Shaping a nanobody to the surface of a chitin-binding domain

A site made mostly of loops, with exposed tyrosines, prolines and aliphatic side chains set among polar groups, poses a problem of balance. A binder has to cover the nonpolar patches closely without burying a charge or stranding a hydrogen-bonding group. The target here was a chitin-binding type-1 domain-containing protein from Sordariomycetidae fungi, and the binder was a 119-residue nanobody. Every structure and outcome below was predicted by computer, and none was measured in the laboratory.

Target sequence: MFAYYLSSTILLLLPLGSLSAALPELLSPRAVSPNKTCGPSNSGYTCPADAACCSQYGYCGSTEPFCLTTANCQARYSNSSAACYAPRPGVSISIDGTCGNTGAGKNGYRCPGNATALSCCSAAGYCGTTSDHCDTGKGCQSGFGNCTGTRTSRDLFGVEVELSS

Starting nanobody: EVQLLESGGGLVQPGGSLRLSCAASGRIFFIYDMAWFRQAPGKERELVSEISFDNKIQYADSVKGRFTISRDNSKNTLYLQMNSLKPEDTAVYYCNAMAFNPRPFGFYWGQGTLVTVSS

Predicted complex (target, then binder):
Amino acid sequence: MFAYYLSSTILLLLPLGSLSAALPELLSPRAVSPNKTCGPSNSGYTCPADAACCSQYGYCGSTEPFCLTTANCQARYSNSSAACYAPRPGVSISIDGTCGNTGAGKNGYRCPGNATALSCCSAAGYCGTTSDHCDTGKGCQSGFGNCTGTRTSRDLFGVEVELSS
Amino acid sequence: EVQLLESGGGLVQPGGSLRLSCAASGRIFFIYDMAWFRQAPGKERELVSEISFDNKIQYADSVKGRFTISRDNSKNTLYLQMNSLKPEDTAVYYCNAMAFNPRPFGFYWGQGTLVTVSS
């Protein structure tokens, strides 16, 4: 008899606990970061609109290292659930050394271009600067990196030469 | 590992100028973003300014018009020109970089350089 009494009183207390849990959501949203830190290690802060993406490292930013889902953007702590996004084929710069849409190229990454050792996207789907990466005749992916318009030919003396196009 | 070394901090009077530099070294394939953060005594570290590889720039509202961020990708060096300095700018200034160091990309901090603005 007393066990059922205690069970009834416990059940009555559960609704009050549920009401207490609902009050924070009714009164305010999660706190927006005052210092562009975010995530569970930073008081659960969410990111402001001008630095909308919570990186995997707990900092708010607006560039792709913060915002790519493949960089582990934390949507829960970003400005909105739509702030994190998938790589944009031919636009998003590689974060893992892969590129293009052939070979290892699953995300459509672009190589960084002329100022790096990773400027050309090979047919194998990797960024680099060797002739295996850059030579159009070897399948360099021009939509995803620089390519040299090289085609090896032989001149009148049998010497291999490169041809620009 | 990427290593970041700041320089150019010091003591300056209100209204004065300083130029901070941050040199990145080590095994670096590509640096996406660089940024300056600062931490005043008793406060949390805050973003001052950030610059992407292709020179897209943001500033904290408190420094707009007074500070100018720039980077030299050929030297992997970040700069902050600080003009019209105020006592409120007193802080340790930290360099930050997000860089591809073959796999996976990393998030790197310098040790900081102290800027003191006082009469």

Numbering runs sequentially along each chain, not by an antibody scheme, and every change was made in the nanobody. In the starting model, CDR1 and CDR3 supplied most of the nonpolar contacts, while framework residues lay against the target's N35, K36 and Y59. Each round modified the running best and was compared with it.

Round 1 made F30Y+Y32H+G106I. In CDR1, F30 had rested on the target's P112 and T116, and Y32 on its P65 and I93, while G106 in CDR3 only grazed its Y57. Predicted affinity decreased, and the starting design stayed in place. The variant could not be positioned reliably on the target. More polar rings in CDR1 or added bulk in CDR3 could have been responsible, but the effects could not be separated.

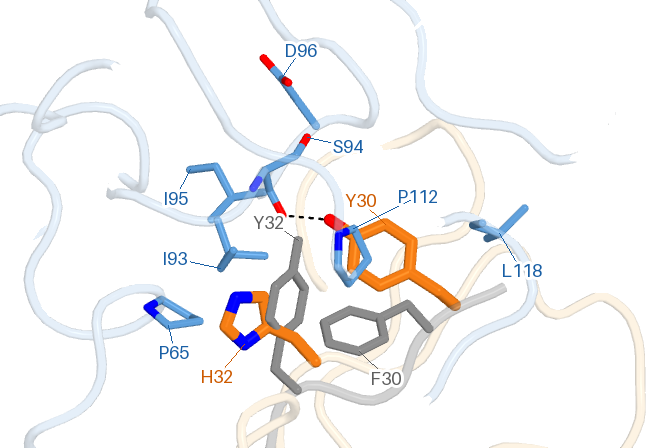
F30Y and Y32H near the target's P65, I93 and P112, with old side chains in gray, new ones in orange and target residues in blue. Dashes in these pictures mark polar contacts in a single prediction; the text counts only contacts that most of the models share.

Round 2 tried F107D in CDR3, where the phenylalanine had lain against the target's Y57 and Y59. The change was predicted to weaken binding greatly and was dropped. No dependable complex emerged. Aspartate is short and charged, so it probably left the tyrosines uncovered while being costly to take out of water.

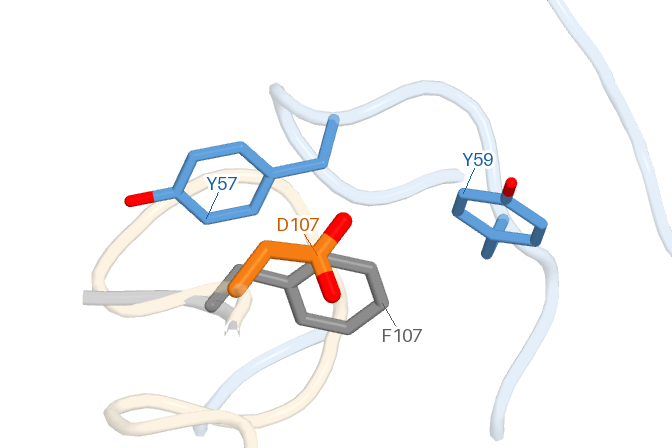
F107D beside the target's Y57 and Y59, superimposed on the earlier design's pose.

Round 3 combined Y32R+R103P+F105Y. Y32 had touched the target's P65 and I93. In CDR3, R103 had no steady partner, while F105 lay against the target's Y57 and P65 and made a backbone hydrogen bond to Y57. Predicted affinity decreased sharply, and the set was discarded. The binding arrangement became uncertain. A charge on a nonpolar patch was one plausible cause, although the proline or the added hydroxyl could also have mattered.

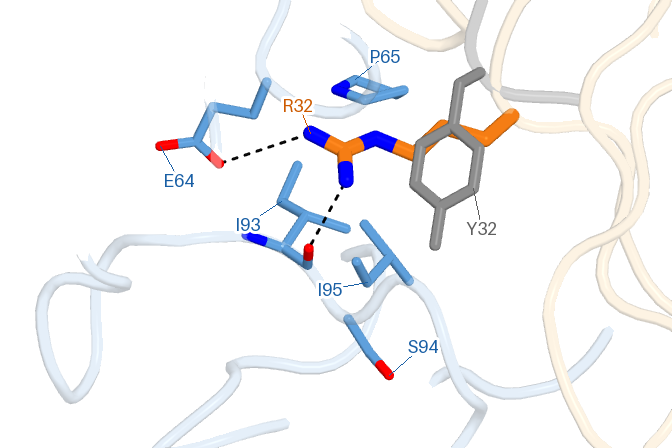
Y32R near the target's E64, P65, I93 and I95.

Round 4 made F53V in CDR2, at a residue that only brushed the target's A115. Binding was predicted to weaken severely, so F53 stayed. The model no longer settled on a trustworthy placement. So faint a contact did not explain the loss; the ring may have supported the neighboring nanobody loops.

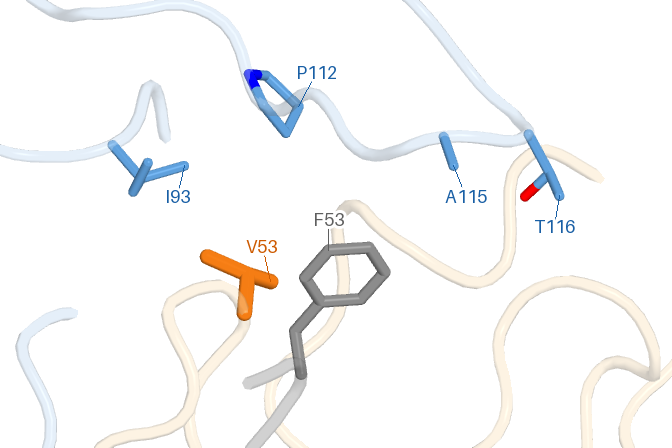
F53V near the target's I93, P112, A115 and T116.

Round 5 tested F30S, replacing the CDR1 ring that met the target's P112 and T116. A large decrease in predicted affinity followed, and the change was set aside. With no reliable complex to inspect, the likeliest reading was that a small, polar serine could not supply the broad nonpolar face of phenylalanine.

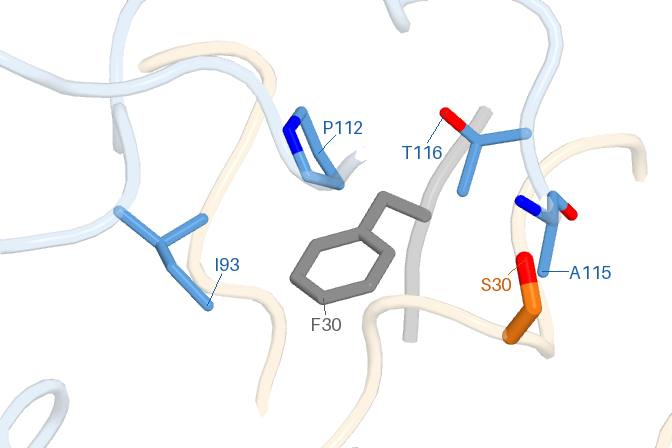
F30S near the target's I93, P112 and T116, superimposed on the earlier design's pose.

Round 6 introduced P104G at a CDR3 position with no lasting target contact. This was predicted to strengthen binding, and the variant became the running best. The glycine found no steady partner either, though the nanobody's F30 gained a contact with the target's A115. Proline restricts the backbone whereas glycine frees it, so the loop may have settled into a more comfortable shape.

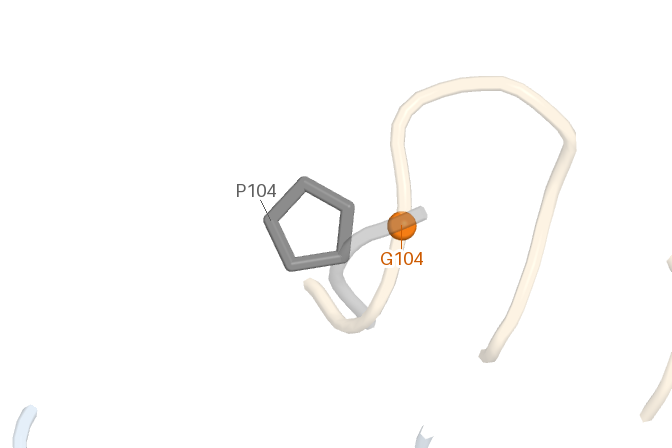
P104G, with no target residue close enough to be drawn.

Round 7 made F105H. In the running best, this CDR3 phenylalanine touched the target's Y57, P65 and I95 and kept its backbone hydrogen bond to Y57. Predicted affinity decreased, and F105 was retained. Histidine preserved that bond, added one to the target's Q56 and a backbone-to-backbone bond with I95, and lay against Y57 and A71. However, the nonpolar contacts with P65 and I95 disappeared, as did the nanobody's F30 contact with target A115. The new hydrogen bonds apparently did not repay the lost packing.

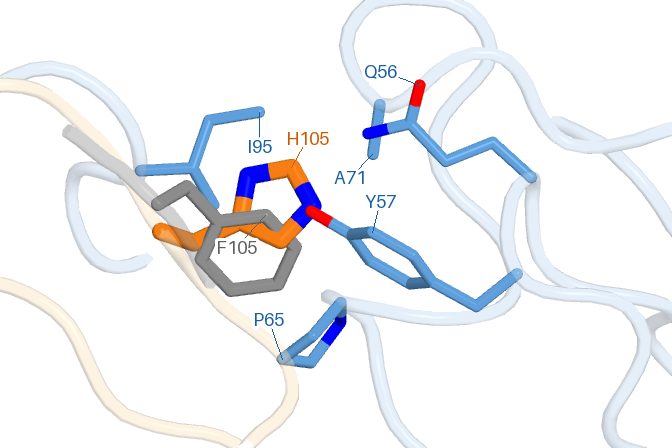
F105H among the target's Q56, Y57, P65, A71 and I95.

Round 8 joined F29M+D33L+M98W. In CDR1, F29 had touched the target's L118, and D33 had rested against and hydrogen-bonded to its T63. M98 in CDR3 had sat among the target's Y57, P65 and F66. The combination was predicted to weaken binding greatly and was not kept. Its position on the target was unresolved. Leucine could not make the aspartate's side-chain hydrogen bond, and tryptophan may have been too large, but no single change could be blamed.

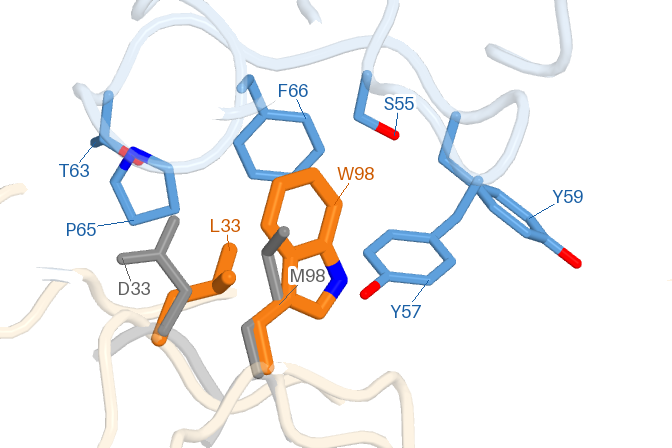
M98W and D33L near the target's Y57, T63, P65 and F66, superimposed on the earlier design's pose.

Round 9 tried F100I in CDR3, where the ring lay across the target's D96, G97 and L118. Predicted affinity decreased steeply, so the running best stood. The nanobody adopted a different pose, in which the isoleucine touched the target's P65 instead. A flat ring can lie close to the backbone at a glycine, and the shorter, branched side chain probably could not reproduce that fit.

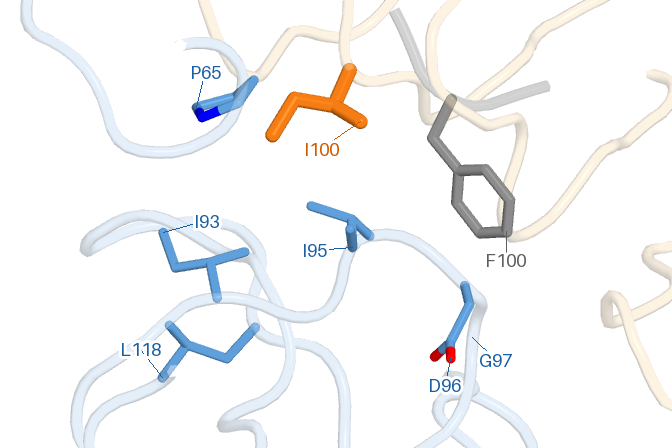
F100I with the target's P65, I95, D96, G97 and L118.

Round 10 made G106E, at the CDR3 glycine that skimmed the target's Y57. The prediction was for much weaker binding, and glycine remained. No well-defined complex was obtained. There may have been little room for a side chain, or the loop may have needed a backbone shape that glycine adopts most easily.

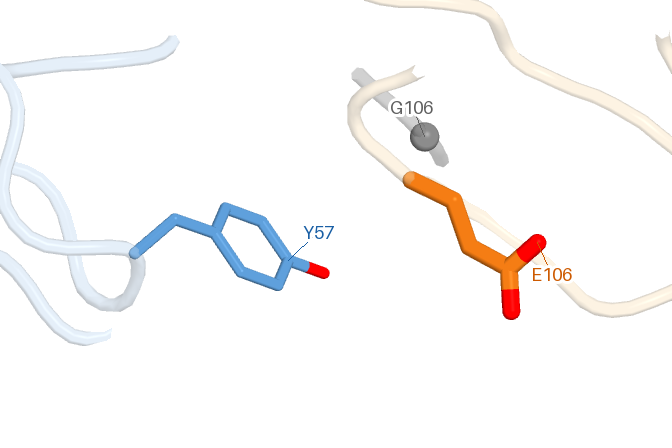
G106E beside the target's Y57.

Round 11 tested F107M, again replacing the CDR3 ring against the target's Y57 and Y59. Predicted affinity increased, and the change joined P104G in the running best. Methionine kept contact with both tyrosines, while the nanobody's F30 lost the target's A115 and its F105 stopped packing against Y57. These contacts did not account for the gain. Perhaps the flexible, sulfur-containing chain fitted the aromatic rings better while preserving the nonpolar cover that aspartate could not give.

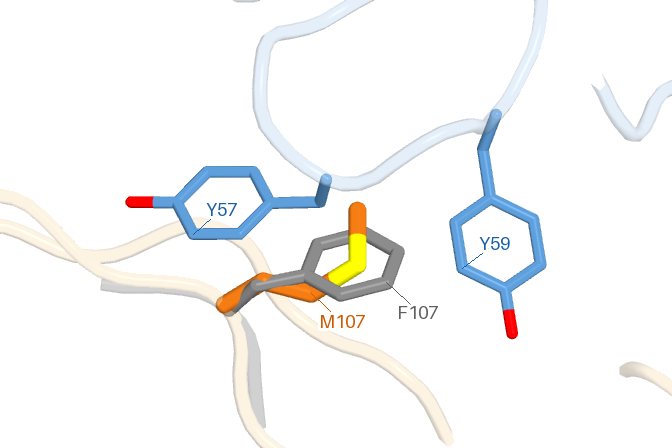
F107M beside the target's Y57 and Y59.

Round 12 made M98I in CDR3, where methionine met the target's Y57, P65 and F66. Predicted affinity was essentially unchanged, and M98 was kept. Isoleucine touched P65 and F66 but not Y57, and the nanobody's F105 picked up the target's A71. Either medium-sized nonpolar residue seemed adequate here.

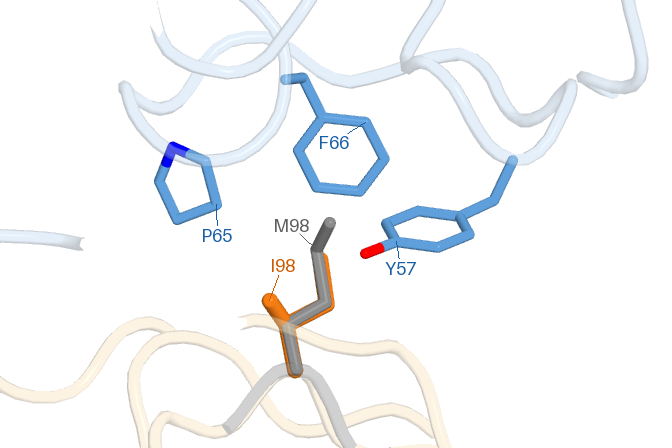
M98I among the target's Y57, P65 and F66.

Round 13 introduced Y32K. By then this CDR1 tyrosine lay against the target's P65 and I95 and hydrogen-bonded to the backbone of its S94. The change was predicted to weaken binding drastically and was rejected. The variant had no convincing placement. Lysine probably failed to fill the ring's space, and it brought a charge to a largely nonpolar patch.

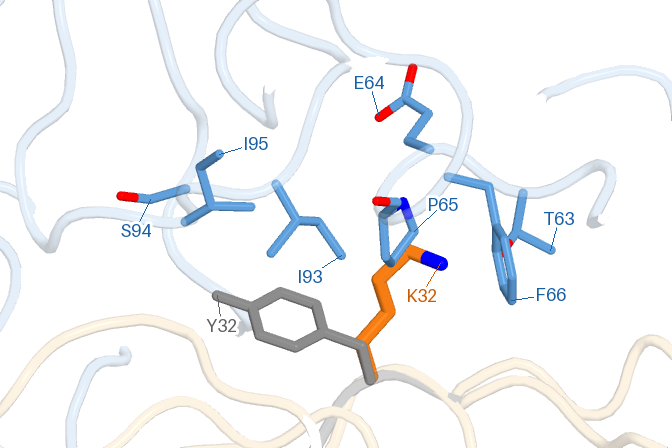
Y32K near the target's P65, I93, S94 and I95, superimposed on the earlier design's pose.

Round 14 combined Y32F+Q58K+F105L. Y32 had the contacts just described, Q58 in CDR2 hydrogen-bonded to the backbone of the target's D50, and F105 touched its P65 and I95 while making the backbone bond to Y57. Together the changes were predicted to strengthen binding, and all three entered the running best. F32 gave up the bond to the target's S94 but contacted I93 as well as P65 and I95. K58 kept the bond to D50 and added one to the target's S62, while L105 preserved the contacts of the ring it replaced. Fuller nonpolar cover and the extra hydrogen bond may both have helped, but no change was tested alone.

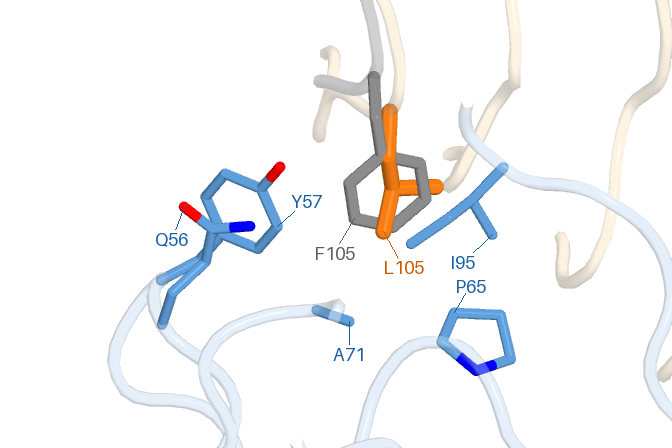
F105L among the target's Q56, Y57, P65, A71 and I95.

Round 15 tried F32I, at the CDR1 ring now spanning the target's P65, I93 and I95. Predicted affinity decreased greatly, and F32 stayed. Isoleucine reached P65 and I95 but not I93. The nanobody's L105 also lost P65, although its F30 gained the target's L118 and its D33 gained P65. Nonpolar character alone was apparently insufficient, and the ring's reach and flat shape seemed to matter.

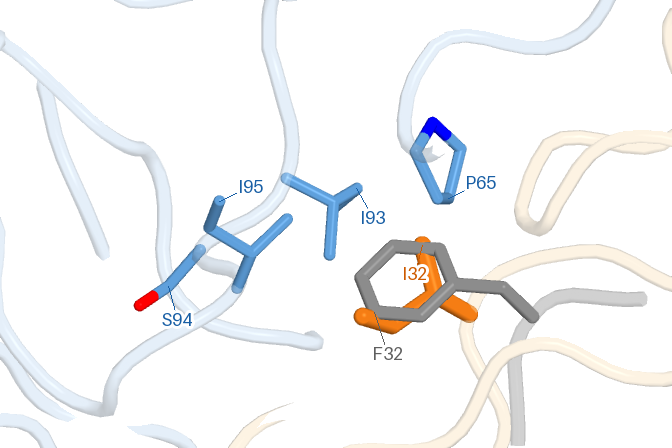
F32I among the target's P65, I93, S94 and I95.

Round 16 made F30S+G106V+M107S. F30 had rested on the target's I93 and P112, G106 had lightly touched its Y57, and M107 had covered Y57 and Y59. Binding was predicted to weaken sharply, leaving the running best unaltered. The complex could not be modelled with confidence. F30S had been very damaging by itself in round 5 and may have sufficed here, so little could be learned about the other two changes.

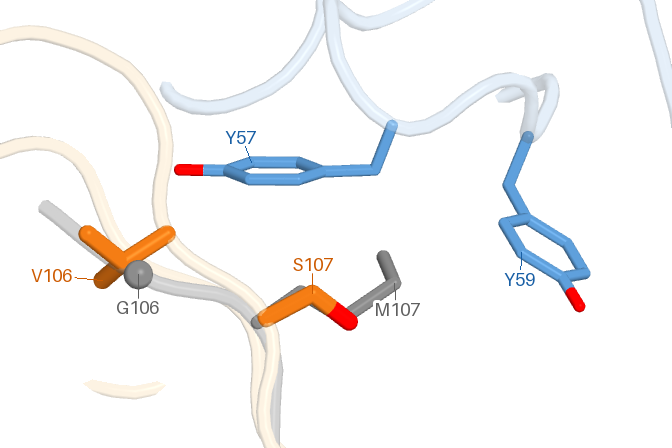
M107S and G106V beside the target's Y57 and Y59, superimposed on the earlier design's pose.

Round 17 tested F29I in CDR1, where phenylalanine contacted the target's L118. Predicted affinity decreased, and the change was not adopted. Isoleucine still touched L118, but the nanobody's L105 lost the target's I95. The smaller side chain may have let the binder shift, loosening a contact in another loop.

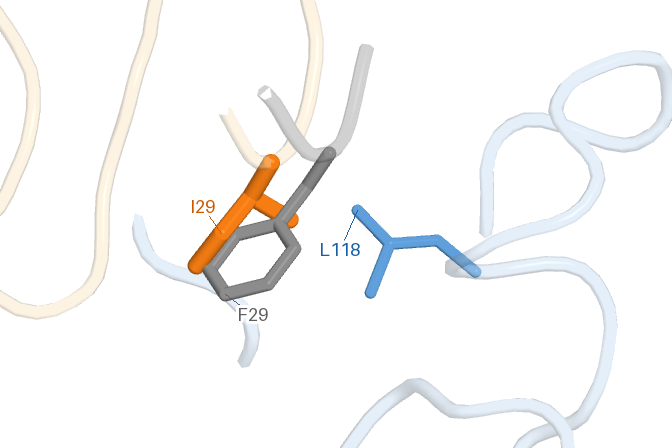
F29I beside the target's L118.

Round 18 brought together F29M+F32L+G106Y. F29 had met the target's L118, F32 its P65, I93 and I95, and G106 just the edge of its Y57. The result was a large decrease in predicted affinity, and the set was dropped. No reliable arrangement was found. Removing the CDR1 rings and replacing the glycine each echoed earlier losses, but their shares remained unknown.

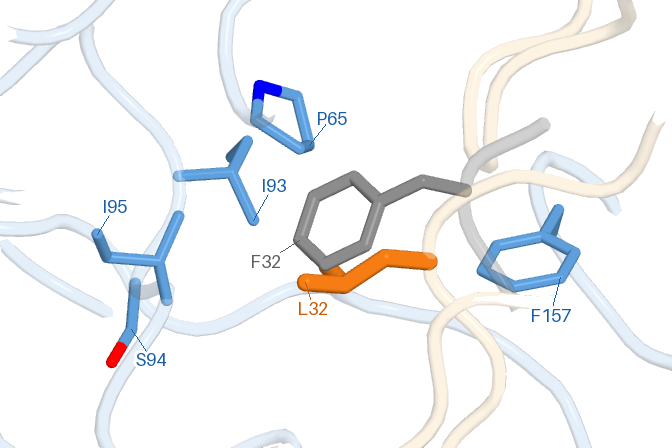
F32L near the target's P65, I93, S94 and I95.

The best design overall was the one from round 14, carrying Y32F+Q58K+P104G+F105L+F107M. Its interface was modelled with confidence, and it was predicted to bind far more strongly than the starting nanobody.

Final nanobody: EVQLLESGGGLVQPGGSLRLSCAASGRIFFIFDMAWFRQAPGKERELVSEISFDNKIKYADSVKGRFTISRDNSKNTLYLQMNSLKPEDTAVYYCNAMAFNPRGLGMYWGQGTLVTVSS

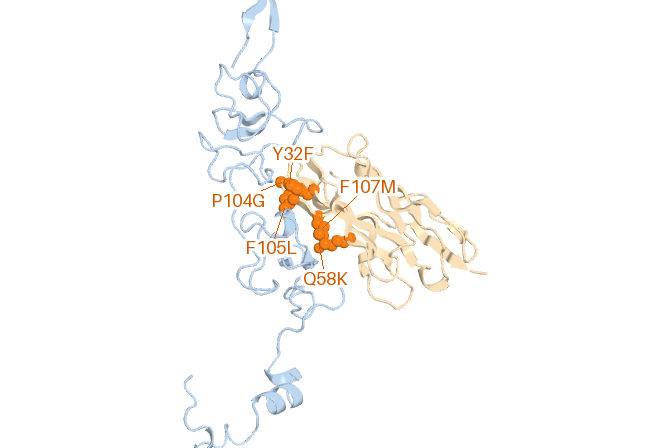
The whole final complex, with the target in pale blue, the nanobody in pale orange and side chains that differ from the start as orange spheres.

For this target, the predictions favored close nonpolar cover, with aromatic rings at particular positions. These were the nanobody's F32 over the target's P65, I93 and I95, F100 along its S94 to G97 and L118, F29 on L118, and F30 on I93 and P112. The nanobody's F53, which ended up against target I93, was also worth keeping. Elsewhere, medium-sized nonpolar side chains served: methionine or isoleucine at binder position 98 against the target's P65 and F66, leucine at 105 against P65 and I95, and methionine at 107 against Y57 and Y59, with the framework's F37 and W109 also covering Y59.

Glycine was favored at binder positions 104 and 106, probably for the shape it allowed CDR3. The modelled hydrogen bonds ran from the nanobody's D33 to target T63, K58 to D50 and S62, E44 to N35, and L105 through the backbone to Y57, though their separate worth was not established. The predictions argued against charges at binder positions 32, 106 and 107, against shrinking the rings at 29, 30, 32, 53 and 100, and against trading nonpolar packing at 105 for extra hydrogen bonds.